# Side-chain substitutions in a minibinder against a Neisseriaceae DNA repair protein

The target is a DNA repair protein from Neisseriaceae, or possibly one domain of it. Its site comprises an exposed, glycine-rich strand, a helix alongside it, and neighbouring strands with an acidic loop.

Target sequence: MNDLLSYKGYEGTVQYSKEDDCLHGRVLHIRSVLGYGGETLAEVKAMFEQAVDEYLVMCAEEGISPEKPYKGSLNVRLGAELHRQAAAMAARQHTSLNDLIVQAVERQVRETLPA

Starting binder, 64 residues: GEISRLTVTVRGKEYDLVMERDPTRVMMHPKDRETGERRIIILDASSFKDMTKEEVERRLRLYL

In silico complex, binder last:
Amino acid sequence: MNDLLSYKGYEGTVQYSKEDDCLHGRVLHIRSVLGYGGETLAEVKAMFEQAVDEYLVMCAEEGISPEKPYKGSLNVRLGAELHRQAAAMAARQHTSLNDLIVQAVERQVRETLPA
Amino acid sequence: GEISRLTVTVRGKEYDLVMERDPTRVMMHPKDRETGERRIIILDASSFKDMTKEEVERRLRLYL
Repeated sequence: MNDLLSYKGYEGTVQYSKEDDCLHGRVLHIRSVLGYGGETLAEVKAMFEQAVDEYLVMCAEEGISPEKPYKGSLNVRLGAELHRQAAAMAARQHTSLNDLIVQAVERQVRETLPA
Repeated sequence: GEISRLTVTVRGKEYDLVMERDPTRVMMHPKDRETGERRIIILDASSFKDMTKEEVERRLRLYL
């Protein structure tokens, strides 16, 4: 598992390039390319934060809403069998399928990543 | 900072690149010539020294 850089709600990678003998990375989960690099982790972290800040400044100047890595909405593919089972369970509990899925994910995250 | 403009080719795509060098960092803004999409790449100045166009293109392969 690789730890990620985090700043203002954005996450980014850190990788080593043997050919260029440098550390580099890019911000994850957005369509825009925000890249950064340096020779040390301290430099890479600083450049990552500056890339995020520059992106936000650019968006503000151009009147564009910045992309957010996690919008809270996603498409999932349950497969037919699990979909039927989940829909039946939601109906029995007098809740929506969406709420059932949210609750299940919350429970799994809490059990796996205790605060 | 010092601004340079050049055309680069990375992975077969052409970009209009604007580079701005400050004492601590180099900011690169490649703009895809076909789509007009702009990118942001920021390098610590120590990791981006005097480079030829070919060396800039090679470095940009890490991001583009």

All structures and binding outcomes described here are computed, not measured. Initially, the binder's fourth strand pairs with target V33, G35 and G37, while its helix rests near target H24. Each design carries substitutions in the binder and is compared with the reference, the best design up to that point.

(1) I40->L + D44->S + Y63->N alters both strand and helix. I40 lies against target L34, E54, Y55 and M58, D44 beside target E43 and M47, and Y63 against target H24, G35 and Y36. The prediction is that binding falls sharply. No reliable bound arrangement emerges, so the loss cannot be traced to any one substitution.

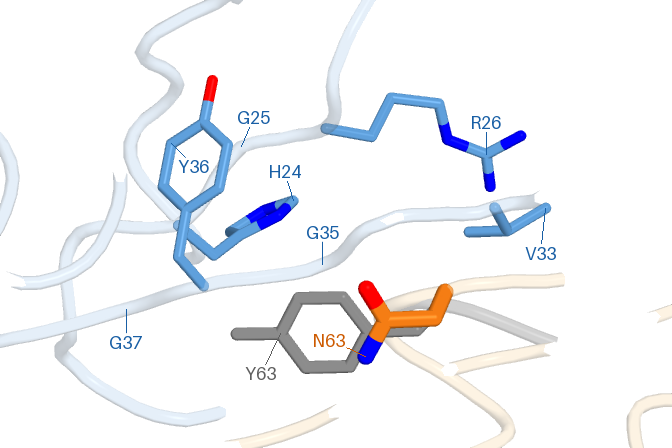
Y63->N near target H24, G35 and Y36, with the old side chain gray, the new one orange and target residues blue. Here and below, any dashes link polar atoms that lie close in one sampled model; the text goes by what most predictions agree on, which may be fewer bonds.

(2) I40->N + L43->E + R58->S replaces the same isoleucine, a strand leucine resting on target G37, and a helix arginine that grazes target E19 and D20. The model reports impaired binding. N40 keeps its backbone hydrogen bonds but loses the target helix, while E43 of the binder still meets G37. Lost hydrophobic packing is a plausible cause, though it is not isolated.

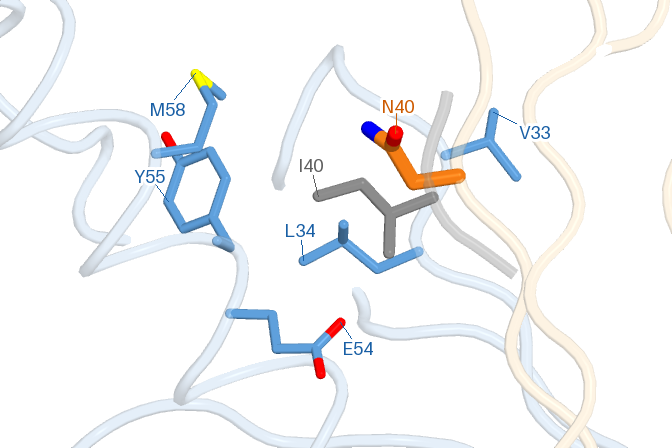
I40->N with target L34, E54, Y55 and M58.

(3) D44->K reverses the charge of a strand residue that touches target M47 and sits close to the similarly charged target E43. In silico, affinity improves over the reference. K44 retains the backbone bond to target G37 and forms a salt bridge with E43, so the gain probably comes from turning repulsion into attraction. This design becomes the reference.

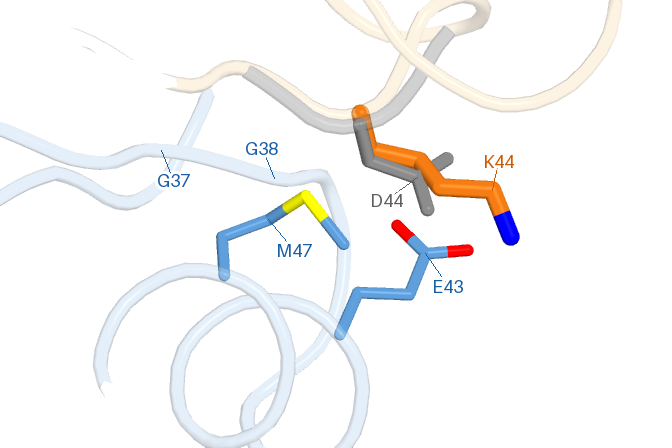
D44->K beside target E43 and M47.

(4) Y63->V shrinks the helix tyrosine that covers target H24, G35 and Y36 and hydrogen-bonds to the Y36 backbone. The computed call is that binding is far down. Valine reaches only G35, suggesting that this surface needs the ring's breadth, its hydroxyl, or both.

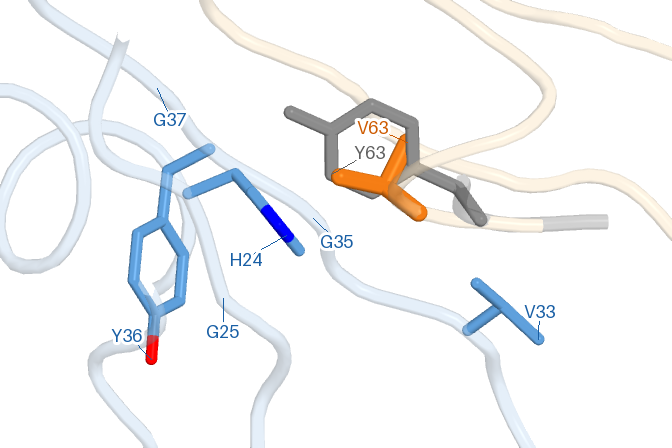
Y63->V with target H24, G35 and Y36.

(5) I42->V trims a methyl group from a strand residue that pairs with target G35 and G37 and touches target Q50 and A51. Modelled binding is essentially unaltered. Valine preserves these interactions and adds target M47, so the methyl appears dispensable. The reference keeps I42.

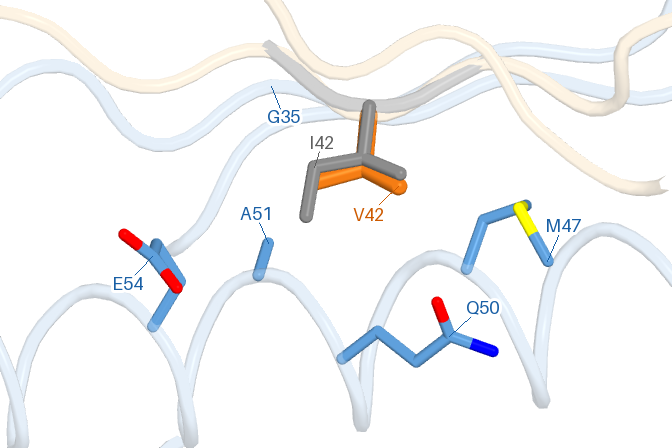
I42->V facing target M47, Q50 and A51.

(6) I41->L moves the branch point of a strand side chain resting on target G35. Predicted affinity declines steeply relative to the reference. Leucine still touches G35, although binder L43 loses target G37 and K44 loses target M47. The contacts explain little, but branching at the β-carbon, which suits strands, may matter here.

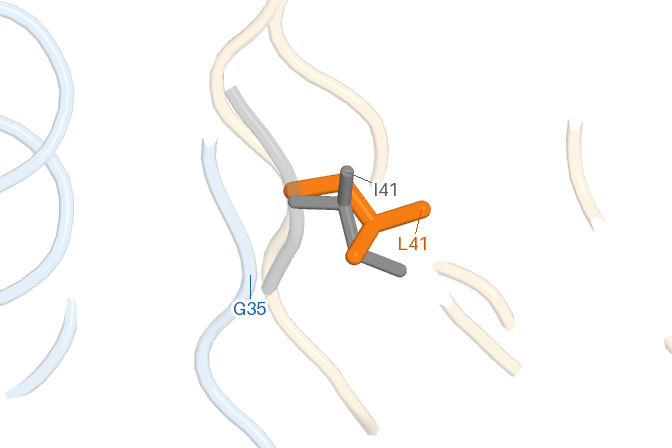
I41->L over target G35.

(7) K44->R exchanges the lysine that meets target E43 and M47 for another cation. The prediction puts binding well down. Arginine retains the salt bridge but loses both M47 and the backbone bond to target G37. Its bulkier head may disturb the strand pairing, and positive charge alone seems insufficient.

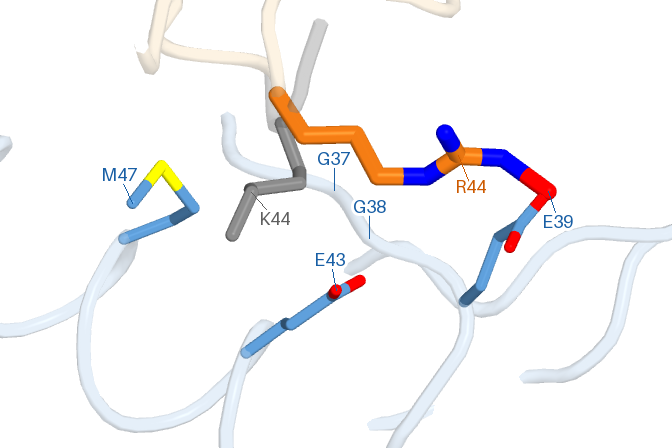
K44->R near target G37, E43 and M47.

(8) R58->L replaces the helix arginine, which in the current reference forms salt bridges with target E19 and D20. The model returns severely impaired binding. Leucine finds no lasting partner, presumably because a shorter, uncharged side chain offers nothing to this acidic loop.

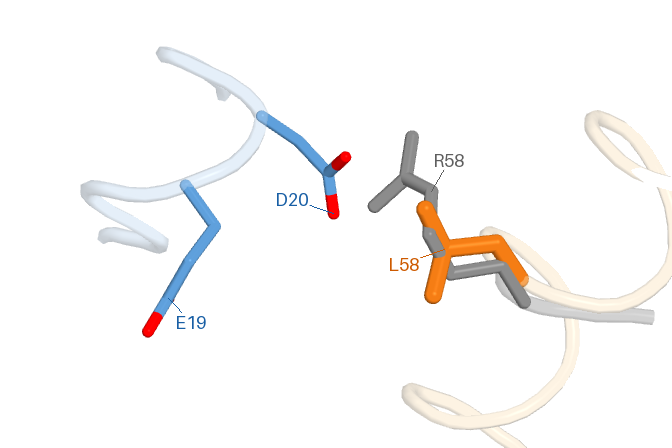
R58->L opposite target E19 and D20.

(9) R39->A + I42->V + L43->G shortens a loop residue touching target V33, the isoleucine at target Q50 and A51, and the leucine on target Y36 and G37. In silico, affinity is on par with the reference, which is retained. A39 still meets V33, V42 adds target M47, and G43 only brushes the target. The long side chains at 39 and 43 seem dispensable, although offsetting effects are possible.

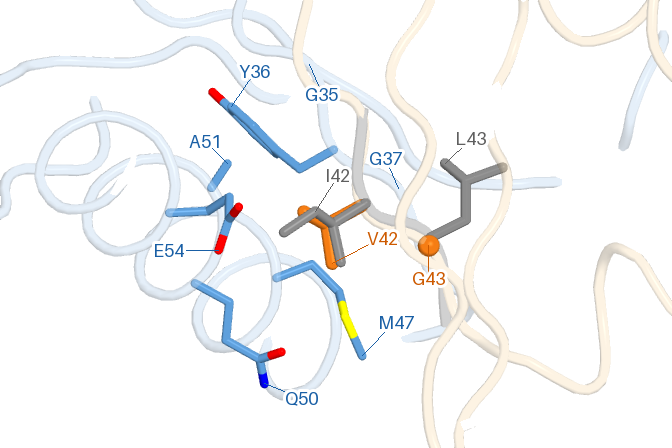
I42->V + L43->G with target Y36, G37, M47 and A51.

(10) K44->A + R59->H + L62->Y removes the lysine paired with target E43 and changes helix residues touching target D20 (R59) and target S17 and H24 (L62). The computed verdict is a large fall in binding. The binder shifts, placing A44 against target M47 and A51, while H59 disengages and Y62 makes only glancing contact. Lost charge and added bulk could both contribute.

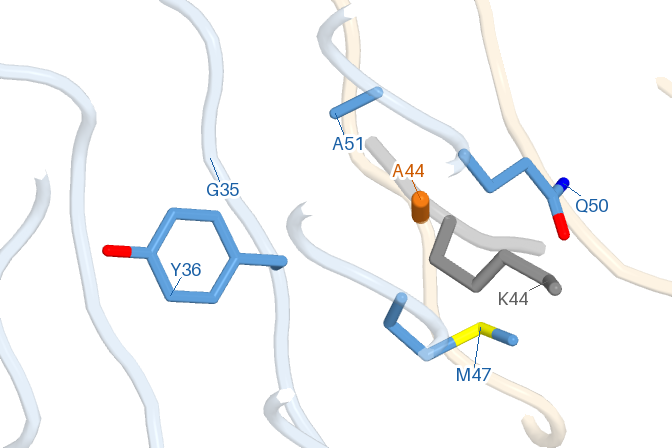
K44->A near target M47 and A51, with the old binder laid onto the new pose.

(11) H29->E + I42->Q + S47->F changes a third-strand histidine hydrogen-bonded to target E54, the isoleucine at target Q50 and A51, and a loop serine on target G38. Modelled binding is greatly impaired. E29 makes no stable contact, F47 covers target Y36 and G37, and the strand slips so that Q42 pairs with target V33 and G35. An acid near E54 or a polar group at 42 might each destabilise the original placement.

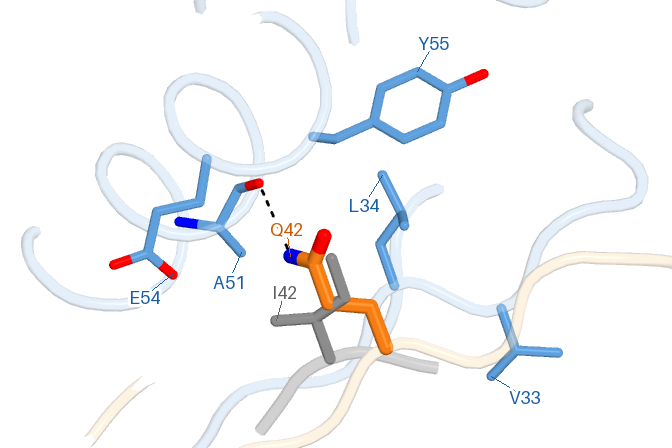
I42->Q among target V33, L34, A51 and Y55, with the old binder laid onto the new pose.

(12) L43->W enlarges the strand residue lying on target Y36 and G37. Expected affinity declines relative to the reference. Tryptophan extends to target C22 and H24, but binder K44 loses target M47 and S47 loses target G38. The ring may gain its contacts by displacing its neighbours.

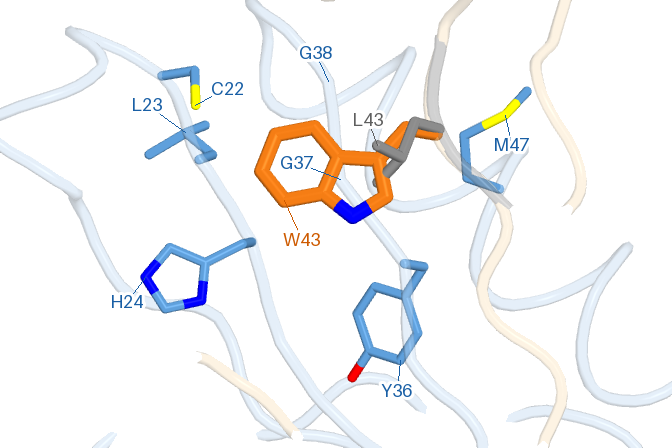
L43->W with target C22, H24, Y36 and G37.

(13) M27->A + I41->V + S46->K alters a third-strand methionine currently without a steady partner, the isoleucine on target G35, and a loop serine hydrogen-bonded to target E39. The predicted call is that binding is down. K46 forms a salt bridge with target E43, but the binder moves, V41 now meets target V33, and binder R39 approaches the positive target R26. The new bridge apparently fails to offset the rearrangement, whose cause is unresolved.

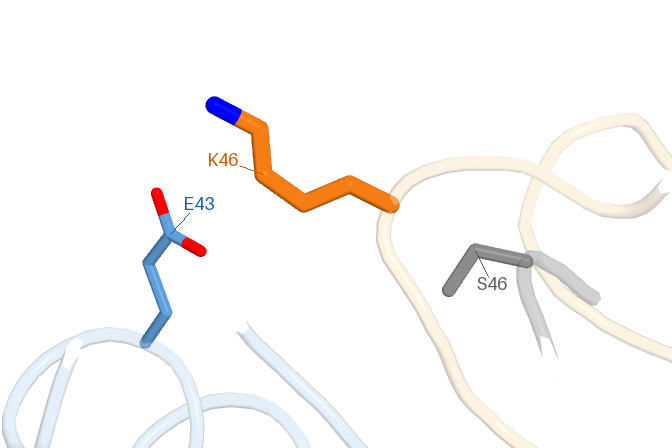
S46->K beside target E43, with the old binder laid onto the new pose.

(14) I42->M puts a longer, unbranched side chain at the position facing target Q50 and A51. The model indicates impaired binding. Methionine keeps the strand pairing and reaches target M47, as valine does, but binder H29 loses its hydrogen bond to target E54. Flexibility or the loss of β-branching may be the cost.

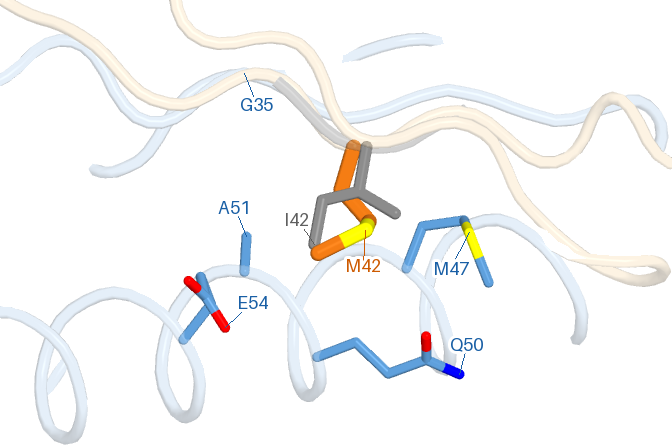
I42->M facing target M47, Q50 and A51.

(15) I41->V + I42->V + K44->S shortens the strand residues at target G35, at Q50 and A51, and at E43 and M47, respectively. In silico, affinity rises above that of the reference. V41 only skims G35, V42 adds M47, and S44 hydrogen-bonds to E43 while preserving its backbone bond to target G37. Compact side chains may seat the strand better, but I42->V alone has no clear effect in design 5, so credit belongs to the combination. This design becomes the reference.

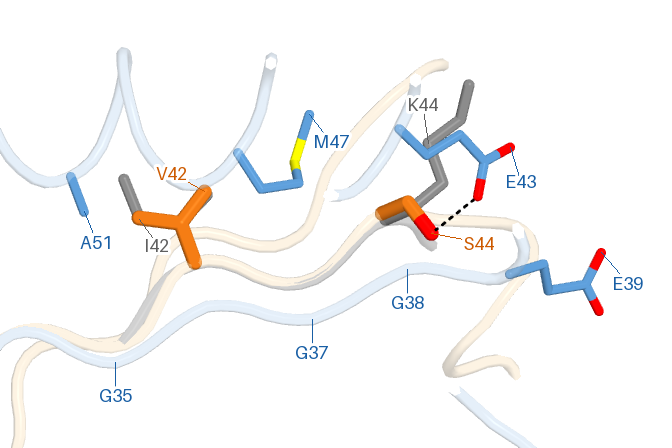
I42->V + K44->S with target G37, E43, M47 and A51.

(16) M27->A + V42->A + L43->F changes the methionine now touching target E54, the valine against target M47, Q50 and A51, and the leucine on target G37. The prediction has binding far down. Both alanines lose their side-chain contacts, and F43 reaches target H24 as binder Y63 leaves it. Underfilling along the target helix and crowding near H24 are both plausible.

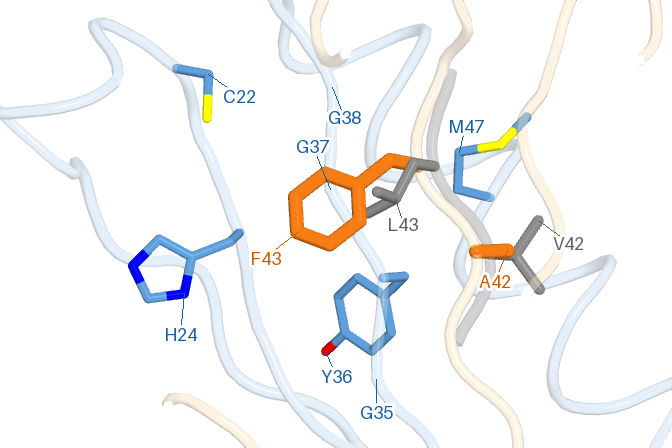
V42->A + L43->F with target H24, G37 and M47.

(17) S47->N enlarges the loop serine touching target G38. The model finds binding impaired. Asparagine keeps G38 and adds target E39, so the contacts do not account for the decline.

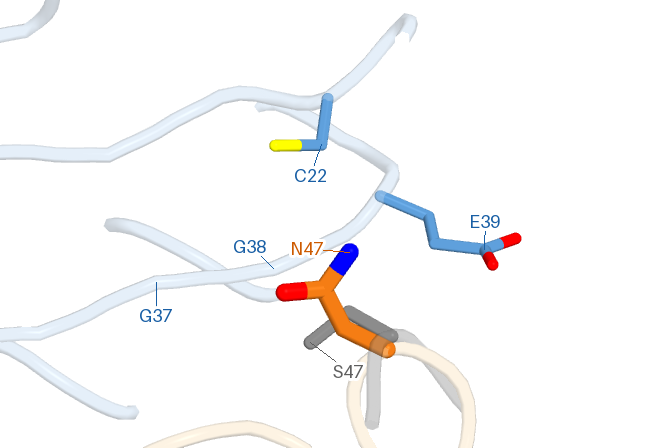
S47->N beside target G38 and E39.

(18) V42->I restores the original residue where valine meets target M47, Q50 and A51. Computed affinity falls below that of the reference. The strand changes register, with I42 pairing with target V33 and G35 and touching L34, E54 and Y55. Since the two residues perform alike in design 5, the preference for valine seems to depend on having V41, S44 or both nearby.

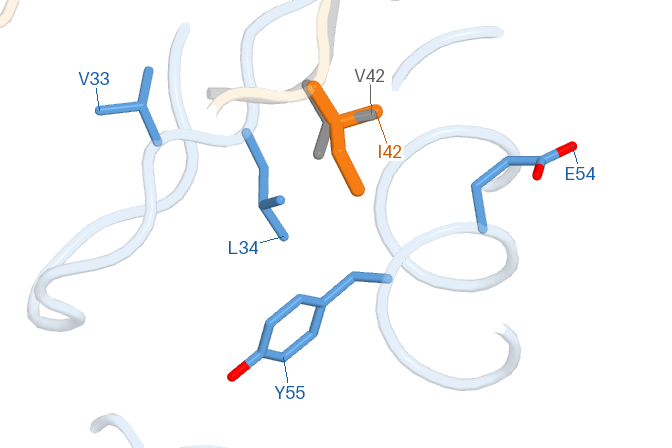
V42->I near target L34, E54 and Y55, with the old binder laid onto the new pose.

Design 15 is the best overall. It differs from the start by I41->V + I42->V + D44->S and is predicted to bind far better, with a confidently modelled interface.

Final binder: GEISRLTVTVRGKEYDLVMERDPTRVMMHPKDRETGERRIVVLSASSFKDMTKEEVERRLRLYL

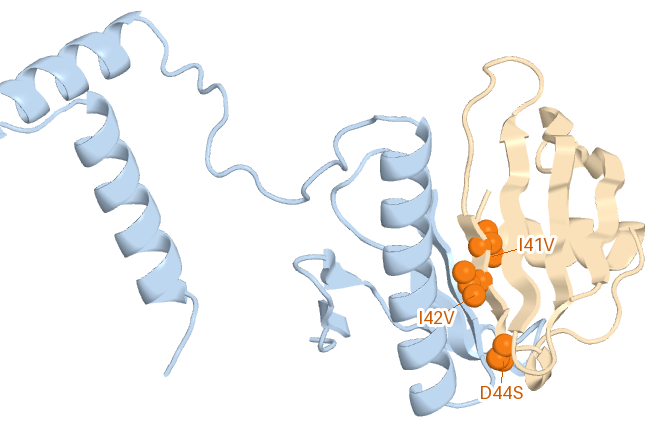
The final complex, with the target pale blue, the binder pale orange and side chains that differ from the start as orange spheres.

The predictions favor a binder whose strand pairs with target V33, G35 and G37 through positions 40, 42 and 44. They favor retaining hydrophobic I40 against target Y55 and M58, and compact β-branched residues at 41 and 42, preferably valines when 44 is serine. Position 44 needs a partner for target E43 that preserves the backbone pairing, such as lysine or, with the valines, serine.

On the binder helix, the predictions favor Y63 over target H24, G35 and Y36, and R58 at target E19 and D20. Binder R25, H29 and R38 also meet target Q50, E54 and E62, respectively, though none is varied alone. The residues to avoid are aspartate or arginine at 44, leucine at 41, methionine at 42, large rings at 43 and asparagine at 47.